# Shaping an antibody interface against YgiN

The starting design is an antibody Fv that sits on a mostly helical face of quinol monooxygenase YgiN from Micrococcales, with its heavy chain making nearly all the contacts.

Target: MATVMGIARFVFHAGAVDEFTRLSRQCVQIVEQEDTGTTRYEVYLNADRTEAIVIEEYVDAAAFFDHLAHVGPDLMAAISKTGTLTGEVLGSPSADLRERLANAPVSLFAPHLRAIT

Starting design: VH: QVQLVESGGGVVRPGRSLRLSCAASGFKFRFRSMNWVRQAPGKGLEWVAYIANHGVATYYRDSVKGRFTISRDDSKNTLYLQMNSLRTEDTAVYYCARVLYDYERVFHLLRAMDVWGLGTTVTVSS VL: DIVMTQSPLSLSVTPGEPASISCRSSQSLLDSFGNNFLDWYLQKPGHSPQLLIYLASNRFSGVPDRFSGSGSGTEYTLKISRVEAEDVGVYYCMQDREFPLTFGQGTKLEIK

Predicted starting complex, target first:
């Protein structure tokens, strides 16, 4: 089972943090109420409230796509209007997931070294 | 098993109001964006209104903007169209339609309509 | 608003023969990722519309492979390789590139 981890970085447009928070709260509710394979979904703000980091973790690619299906493209588009997004996907995505991510503003990072805990 | 059933149509005079309902079953309604589309007698299809999943956005054709309101109650799996200040040109069969979700194209704003209801007839005449 | 123009508006076809329906848009339906936001629907007599093709060329689930879509930008075509009796109805193209969503006028297909 190949976990998929994502790190998303938002730099907000002026005054957009409250809208981002409202929309992100809907995503948190979706994770809690609908997702089954989402193991981490955390949103962090910097002190100035001008940037956010979202940390996401899914048990596999299917769990990631289930989360996207629950959110839907309109909510994703609304969030993306609040700022500039960059991101990373960490793990060993399948060929199918790689292809689907090719149209997203993300960089892929393969596993290299880890400590066994 | 997927089904959309419209109701609330009828015959009314110009200037009056009607509220259409669309009952959804067989799928998770709260995750799907929805449309109203109408068809005047003997005429083609005309898009009326759109509501995103979770209600995050709504859109209307210009001729109904300010008169019609699309809404949804996800706890009841029901889509609504409130139609105020009705005109004779609003006479049509009204369909609700579900927006397609394509798992392979999750990052695209697809708005094709994969499931349609049977329609409900609205007649506005003096 | 993007205006959608279909041709022909009526078509009579001998069973087993091909049919072709054109749809032209007043603006490009192509996005920066190469997607063409053009869909095709069939409305059979007495029925609600049904989706045939989305994003110009993707056949919807359950649609026979004799239906195919092609085109890009402002010009699109629906082809039926061998028309069958069940294909009778009115065909509509629709753009979903931007709101308002707009349909073509419809093309009535009949069997001779």
């Amino acid at each position: 089972m190949a976990t998929v981890m994502g790190i998303a970085r938002f730099v907000f447009h002026a005054g957009a943090v409250d809208e981002f928070t409202r929309l992100s709260r809907q995503c948190v509710q979706i994770v809690e109420q609908e997702d089954t394979g989402t193991t981490r979904y955390e949103v962090y703000l910097n002190a100035d409230r001008t940037e956010a980091i979202v940390i996401e973790e899914y048990v596999d690619a299917a769990a990631f796509f289930d989360h996207l299906a629950h959110v839907g493209p309109d909510l994703m588009a609304a969030i993306s209007k609040t700022g500039t997004l960059t991101g990373e996907v960490l793990g060993s995505p399948s060929a199918d997931l790689r292809e689907r991510l090719a149209n997203a503003p993300v960089s892929l990072f393969a596993p290299h070294l880890r400590a066994i805990t | 098993q997927v089904q959309l059933v419209e109701s609330g149509g009828g015959v009314v005079r110009p200037g009056r109001s009607l509220r259409l309902s669309c009952a959804a079953s067989g799928f998770k309604f709260r995750f799907r964006s929805m449309n109203w589309v109408r068809q005047a007698p003997g005429k083609g299809l005309e898009w009326v209104a759109y509501i995103a999943n979770h209600g995050v956005a709504t859109y209307y054709r210009d001729s109904v903007k300010g008169r019609f309101t699309i809404s949804r109650d996800d706890s009841k799996n029901t889509l609504y169209l409130q139609m105020n200040s009705l005109r004779t040109e609003d006479t049509a069969v009204y369909y609700c339609a579900r927006v397609l979700y394509d798992y392979e194209r999750v990052f695209h704003l697809l708005r094709a309509m994969d499931v349609w209801g049977l329609g409900t007839t609205v007649t506005v005449s003096s | 608003d993007i205006v959608m123009t279909q041709s022909p508006l009526s078509l009579s076809v001998t069973p087993g023969e091909p049919a072709s329906i054109s749809c032209r848009s007043s603006q490009s339906l192509l996005d920066s990722f190469g997607n063409n936001f053009l869909d095709w629907y069939l409305q059979k007599p007495g029925h609600s519309p049904q989706l045939l093709i989305y994003l110009a060329s993707n056949r919807f689930s359950g649609v026979p492979d004799r239906f195919s879509g092609s085109g890009s930008g402002t010009e699109y075509t629906l082809k039926i390789s061998r028309v069958e009796a069940e294909d009778v109805g009115v065909y509509y193209c629709m753009q979903d590139r931007e709101f308002p969503l707009t349909f073509g006028q419809g093309t009535k297909l009949e069997i001779k």

Numbering runs sequentially along each chain, following no antibody scheme, and binder residues are marked heavy or light. Target D74 lies at the centre of the site, ringed by all three heavy-chain CDR loops. CDR-H1 also reaches target E34, CDR-H2 meets target I30 and H70, and CDR-H3 spreads across target L68 and A69. The light chain touches a target loop at N103.

All structures here come from modelling, and their effects on binding are predicted, not measured.

## 1. Heavy V56L and Y101I

Heavy V56 rests against target D74 and L75, and heavy Y101 against target A69. What happens if they become leucine and isoleucine?

Prediction: Computed binding goes down sharply, and no reliable pose emerges. Leucine moves the side-chain branch outward while isoleucine gives up a flat ring, so either could spoil the fit.

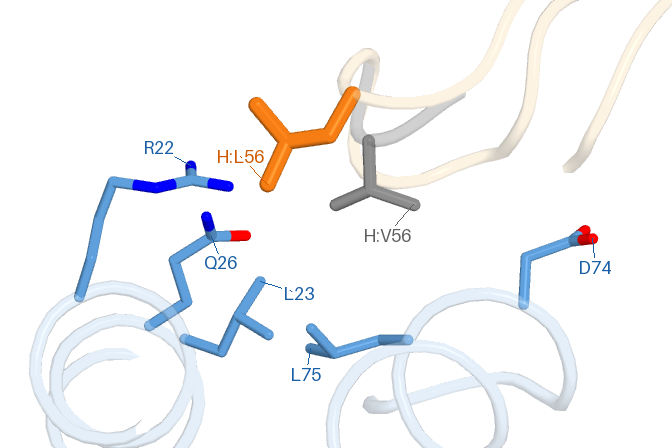
Heavy V56L is laid onto the baseline pose near target Q26, D74 and L75, with the old side chain gray, the new one orange and target residues blue. In every panel, a dashed line is a polar contact in that particular model; some don't hold up in repeat predictions, and the text doesn't count them.

## 2. Heavy R30N and Y101W

Heavy R30 forms a salt bridge with target E34, and heavy Y101 covers target A69. How do a neutral asparagine and a larger tryptophan compare?

Prediction: This candidate is expected to be a weaker binder. Its placement is uncertain, but asparagine cannot supply the charge pairing, and tryptophan may be too bulky.

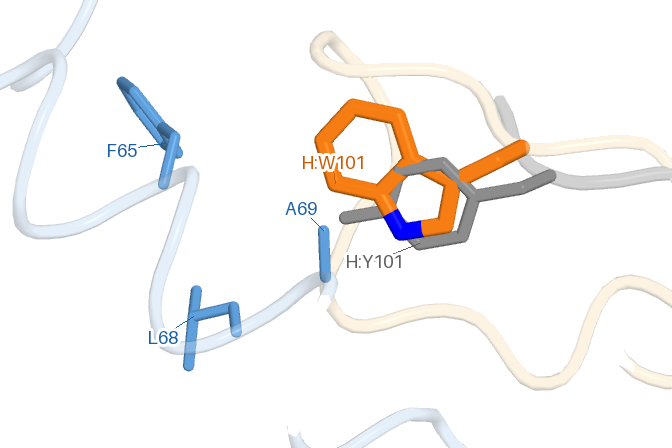
Heavy Y101W is shown with target F65, L68 and A69.

## 3. Heavy S33Q and H54I

Heavy S33 hydrogen-bonds to target D74. Heavy H54 leans on target I30 and bonds to the backbone of target H70. What do glutamine and isoleucine do in their places?

Prediction: Predicted binding is far weaker, with no dependable pose. Glutamine may be too long for serine's spot, and isoleucine's side chain cannot hydrogen-bond.

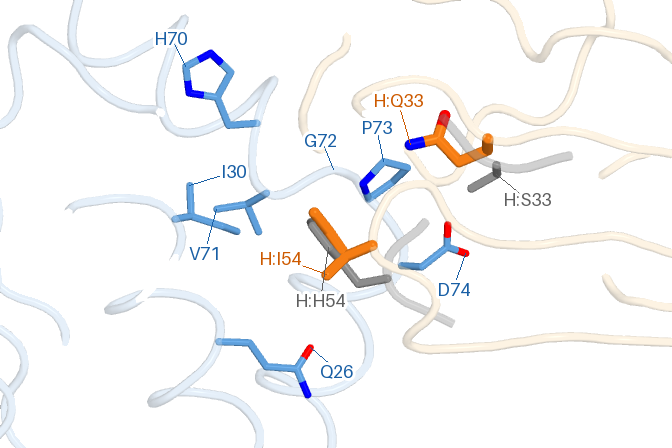
Heavy H54I and S33Q appear with target I30, H70 and D74.

## 4. Heavy F31L and light F33E

Heavy F31 lies against target E34 and H70, and light F33 against target N103. What if these rings become leucine and glutamate?

Prediction: A much weaker binder is expected, and the complex is unresolved. The smaller leucine or the added negative charge could be responsible.

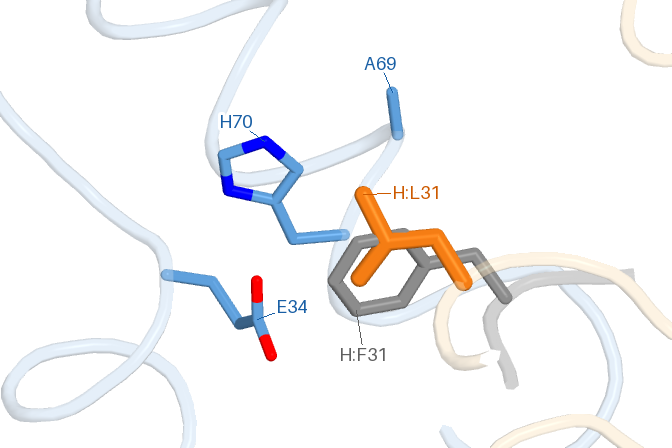
Heavy F31L is drawn beside target E34, A69 and H70.

## 5. Heavy Y50H and H54G

In CDR-H2, heavy Y50 touches and hydrogen-bonds to target D74, while heavy H54 engages target I30 and H70. What follows from histidine and glycine here?

Prediction: Computed binding goes down steeply, leaving no trustworthy pose. Histidine may fall short of the aspartate, and glycine removes a side chain while probably loosening the loop.

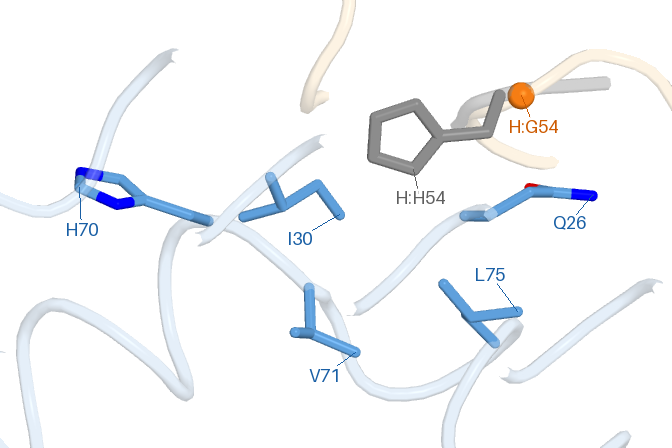
Heavy H54G is overlaid on the baseline pose near target I30, H70 and V71.

## 6. Heavy A52H and H54M

Heavy A52 sits against target D74, and heavy H54 spans target I30 and H70. How does the interface respond to histidine and methionine?

Prediction: Predicted binding is much weaker, and the new contacts are uncertain. Histidine plausibly crowds the aspartate, while methionine cannot donate a hydrogen bond to the target backbone.

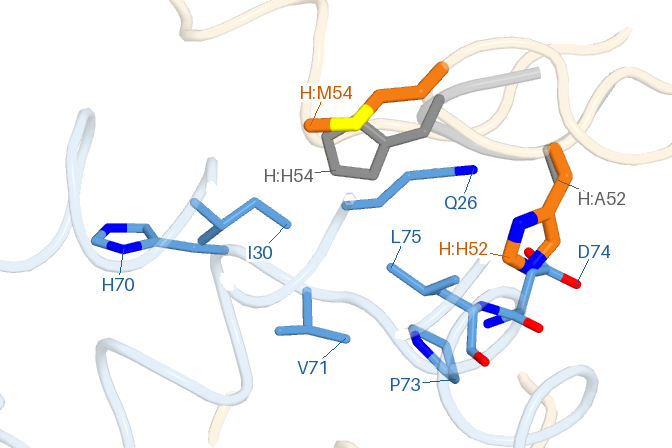
Heavy H54M and A52H are placed on the baseline pose with target I30, H70 and D74.

## 7. Heavy F31Y and L109W

Heavy F31 contacts target E34 and H70, and heavy L109 lies across target P73, D74 and A77. What comes of adding a hydroxyl to the first and turning the second into tryptophan?

Prediction: The candidate is expected to be a far weaker binder. It cannot be placed reliably, though a bulky double ring beside target D74 could disturb the bonds gathered there.

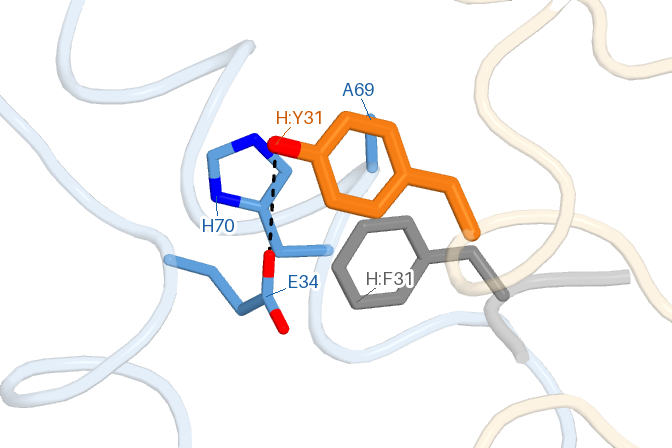
Heavy F31Y is shown near target E34, A69 and H70.

## 8. Heavy F31Y and light R97L

Suppose the same tyrosine, beside target E34 and H70, is paired with leucine at light R97, which has no steady target contact. Which way does binding move?

Prediction: Computed binding goes down, again without a clear pose. Suspicion falls on the added hydroxyl, although the light-chain edit could act indirectly.

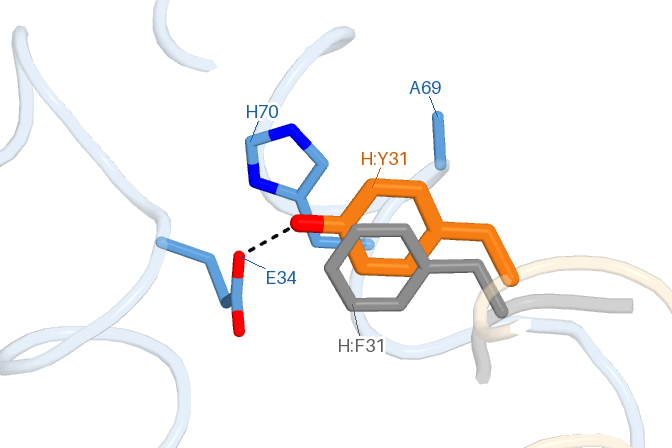
Target E34, A69 and H70 are drawn around heavy F31Y.

## 9. Heavy L109I and R111I

In CDR-H3, heavy L109 covers target P73, D74 and A77, and heavy R111 makes a salt bridge to target D74. What if both become isoleucine?

Prediction: Predicted binding is far weaker, and the binder's position is unsettled. Losing the aspartate's charged partner is a likely cause, though reshaping the leucine may contribute.

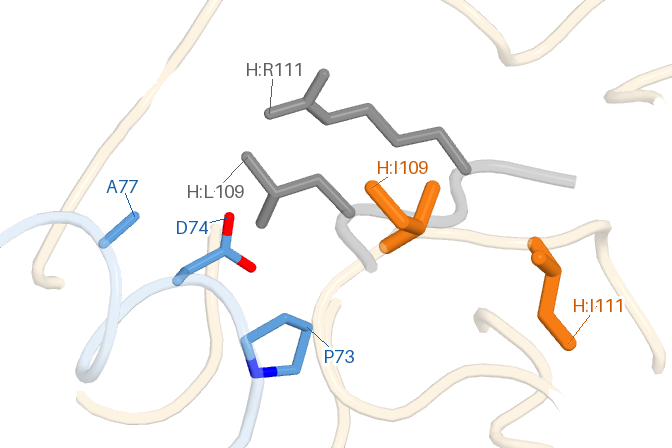
Heavy L109I and R111I appear beside target P73, D74 and A77.

## 10. Heavy H108V and light F33K

Heavy H108 only grazes target P73 and N103, while light F33 rests on target N103. What do valine and lysine bring?

Prediction: Computed binding goes up greatly, and both edits enter the baseline.

Light K33 hydrogen-bonds to the backbone of target N103, and heavy V108 just brushes target P73. Elsewhere, heavy H54 gains a bond to the backbone of target V71 and heavy Y101 reaches target P73, while heavy Y103 and L109 lose target F65 and A77, respectively. A flexible hydrogen-bond donor may suit this target loop better than a ring, but valine could also help CDR-H3 settle.

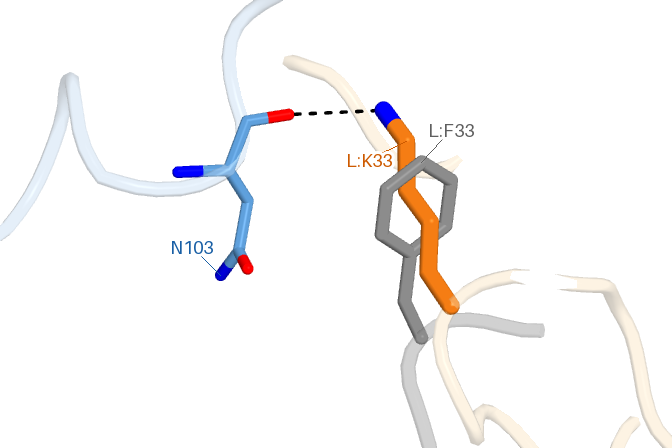
Light F33K is shown with target N103.

## 11. Heavy R30K and F107R

Heavy R30 pairs with target E34, and heavy F107 nestles among target L68, L101 and A104. How do lysine and arginine fare there?

Prediction: A weaker binder is expected, so the baseline stands.

Heavy K30 keeps the salt bridge, but heavy R107 trades its nonpolar patch for target M76. The recently gained contacts of heavy H54 and Y101 also disappear. Placing charge on a greasy surface seems the likelier cost.

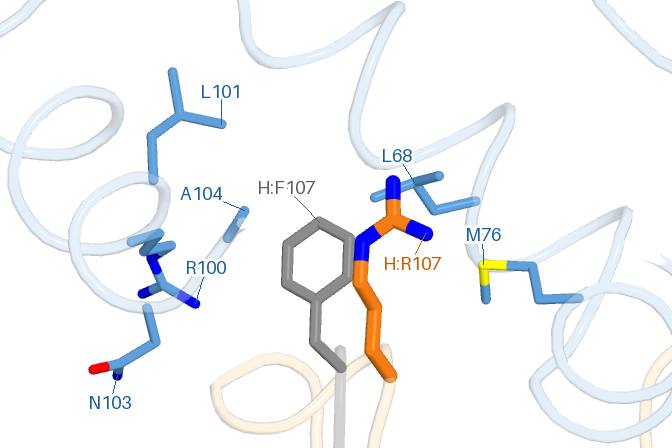
Heavy F107R is drawn among target L68, M76, L101 and A104.

## 12. Heavy F31L and Y103D

Heavy F31 touches target E34 and H70, while heavy Y103 bonds through its own backbone to target R100. What is the effect of leucine and aspartate?

Prediction: Predicted binding is weaker than the baseline's.

Both positions keep those contacts. Heavy H54 loses its bond to target V71, and heavy F107 picks up target M76. These small shifts do not clearly explain the decline.

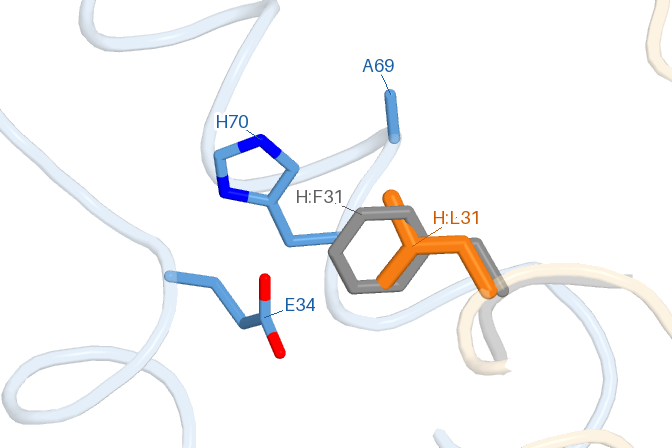
Heavy F31L appears with target E34, A69 and H70.

## 13. Heavy F31L and R111T

Now the same leucine, at target E34 and H70, comes with threonine in place of heavy R111, the salt-bridge partner of target D74. What should we expect?

Prediction: Computed binding goes down a long way, and no pose is convincing. The drop exceeds that of candidate 12, which shares the leucine, suggesting that the arginine's reach and charge matter.

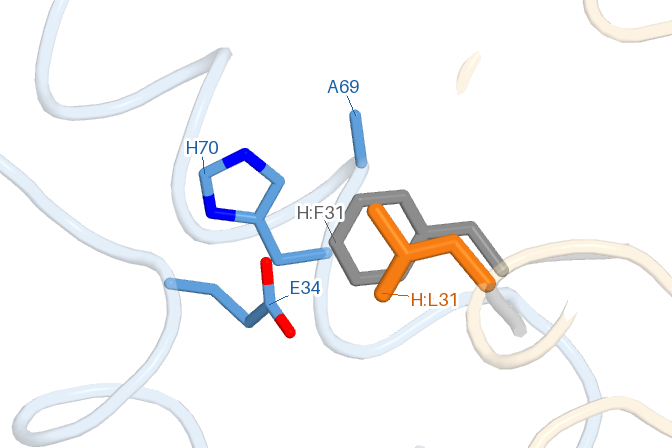
Target E34, A69 and H70 frame heavy F31L.

## 14. Heavy H54Y and V106P

In the baseline, heavy H54 touches target I30, bonds to the backbones of target H70 and V71, and uses its own backbone to bond to target Q26. Heavy V106 contacts target F65. What do tyrosine and proline change?

Prediction: Predicted binding is stronger, and both edits carry forward.

Heavy Y54 lies against target Q26 and I30 and retains the bond to target H70. Heavy P106 meets target L68 and R100. Nearby, heavy Y103 regains target F65, and heavy E104 forms a salt bridge with target R100 while nearing the like charge of target D96. The larger ring may cover the helix better, and proline may steady CDR-H3, but their shares cannot be separated.

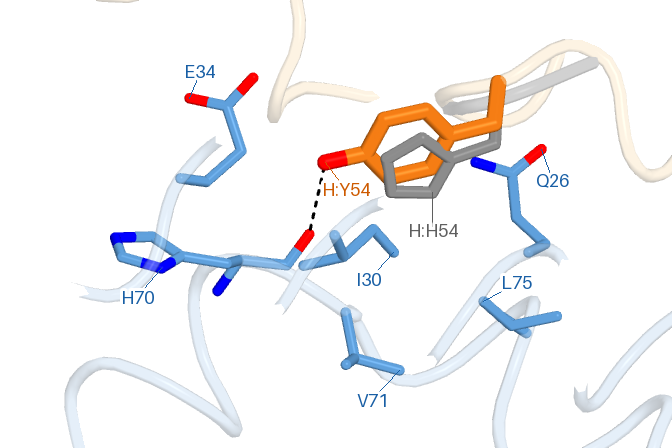
Heavy H54Y is shown beside target Q26, I30, H70 and V71.

## 15. Heavy S33D and Y54A

Heavy S33 hydrogen-bonds to target D74, and heavy Y54 engages target Q26, I30 and H70. Where do aspartate and alanine take the design?

Prediction: It is expected to be a much weaker binder, with no reliable pose, and the baseline is kept. The new aspartate probably repels target D74, while alanine offers neither a ring nor a side-chain hydrogen bond.

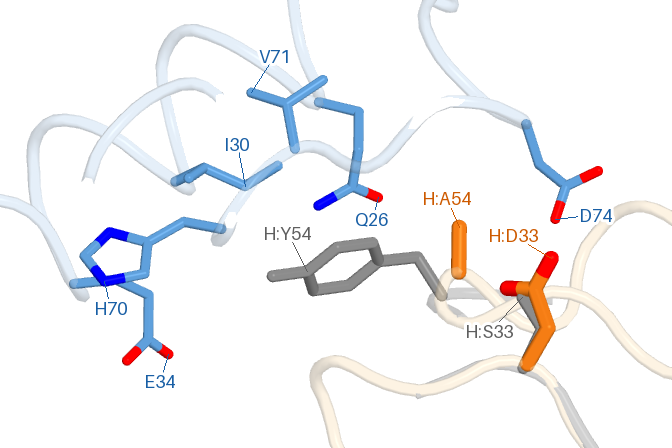
Heavy Y54A and S33D are laid onto the baseline pose near target Q26, I30, H70 and D74.

## 16. Heavy V56I and E104R

Heavy V56 contacts target D74 and L75. Heavy E104 pairs with target R100 and also lies near the acidic target residues D96 and E99. What happens with isoleucine and a reversal of charge to arginine?

Prediction: Computed binding goes up, and both edits are kept.

Heavy I56 holds the same partners, and heavy R104 rests against target E99. Heavy F107 gains target R100, while heavy Y103 lets go of target F65, D66 and A69. Relief of repulsion may outweigh the lost salt bridge. Isoleucine may help too, since it adds bulk while keeping valine's branch near the backbone, unlike the leucine of candidate 1.

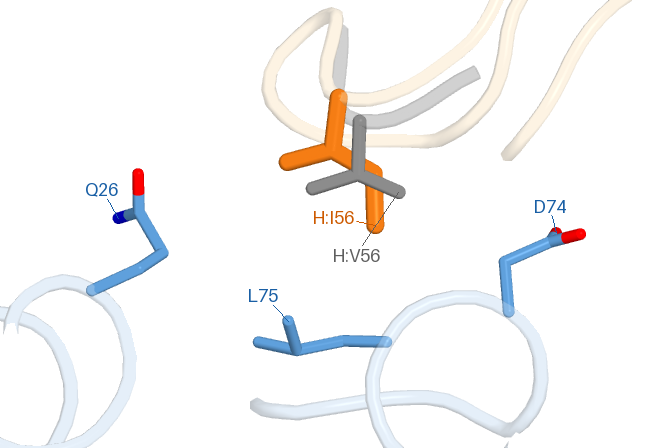
Heavy V56I is drawn with target Q26, D74 and L75.

## What does YgiN want from a binder?

Candidate 16 is the best of the series, with predicted binding far stronger than the start's and a confidently modelled interface. It carries heavy H54Y, V56I, E104R, V106P and H108V, plus light F33K.

Final design: VH: QVQLVESGGGVVRPGRSLRLSCAASGFKFRFRSMNWVRQAPGKGLEWVAYIANYGIATYYRDSVKGRFTISRDDSKNTLYLQMNSLRTEDTAVYYCARVLYDYRRPFVLLRAMDVWGLGTTVTVSS VL: DIVMTQSPLSLSVTPGEPASISCRSSQSLLDSKGNNFLDWYLQKPGHSPQLLIYLASNRFSGVPDRFSGSGSGTEYTLKISRVEAEDVGVYYCMQDREFPLTFGQGTKLEIK

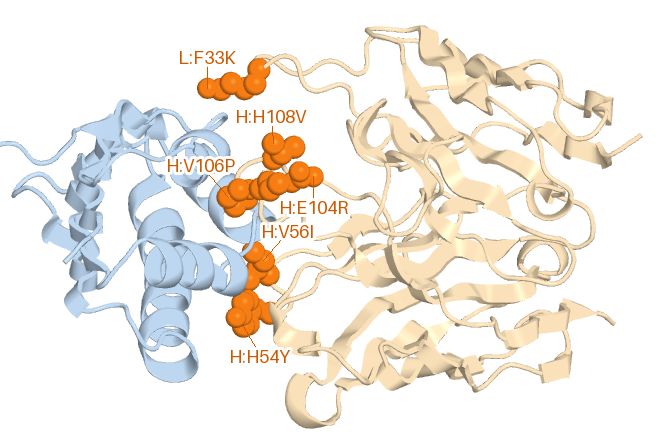
The whole final complex shows the target in pale blue, the binder in pale orange and the side chains that differ from the start as orange spheres.

Every candidate pairs two edits, so preferences at single positions are inferences. Above all, the predictions favor keeping target D74 enclosed, with a positive charge from heavy R111, hydrogen bonds from heavy S33 and Y50, a small heavy A52, and aliphatic side chains at heavy I56 and L109.

Around that centre, they favor a hydrogen-bonding ring at heavy 54 for target Q26, I30 and H70, arginine and phenylalanine at heavy 30 and 31 for target E34, and tyrosine at heavy 101 for target A69 and P73. Nonpolar heavy P106 and F107 suit target L68, and heavy R104 suits the acidic edge at target E99. Near target N103, heavy V108 and light K33 are favored as a pair, although in the final model it is heavy V108 and light N35 that contact this residue.

The predictions disfavor crowding target D74, placing an acid beside it or removing its salt bridge. They also argue against stripping the rings from heavy 31 and 54, and against putting charge into the nonpolar patch under heavy 107.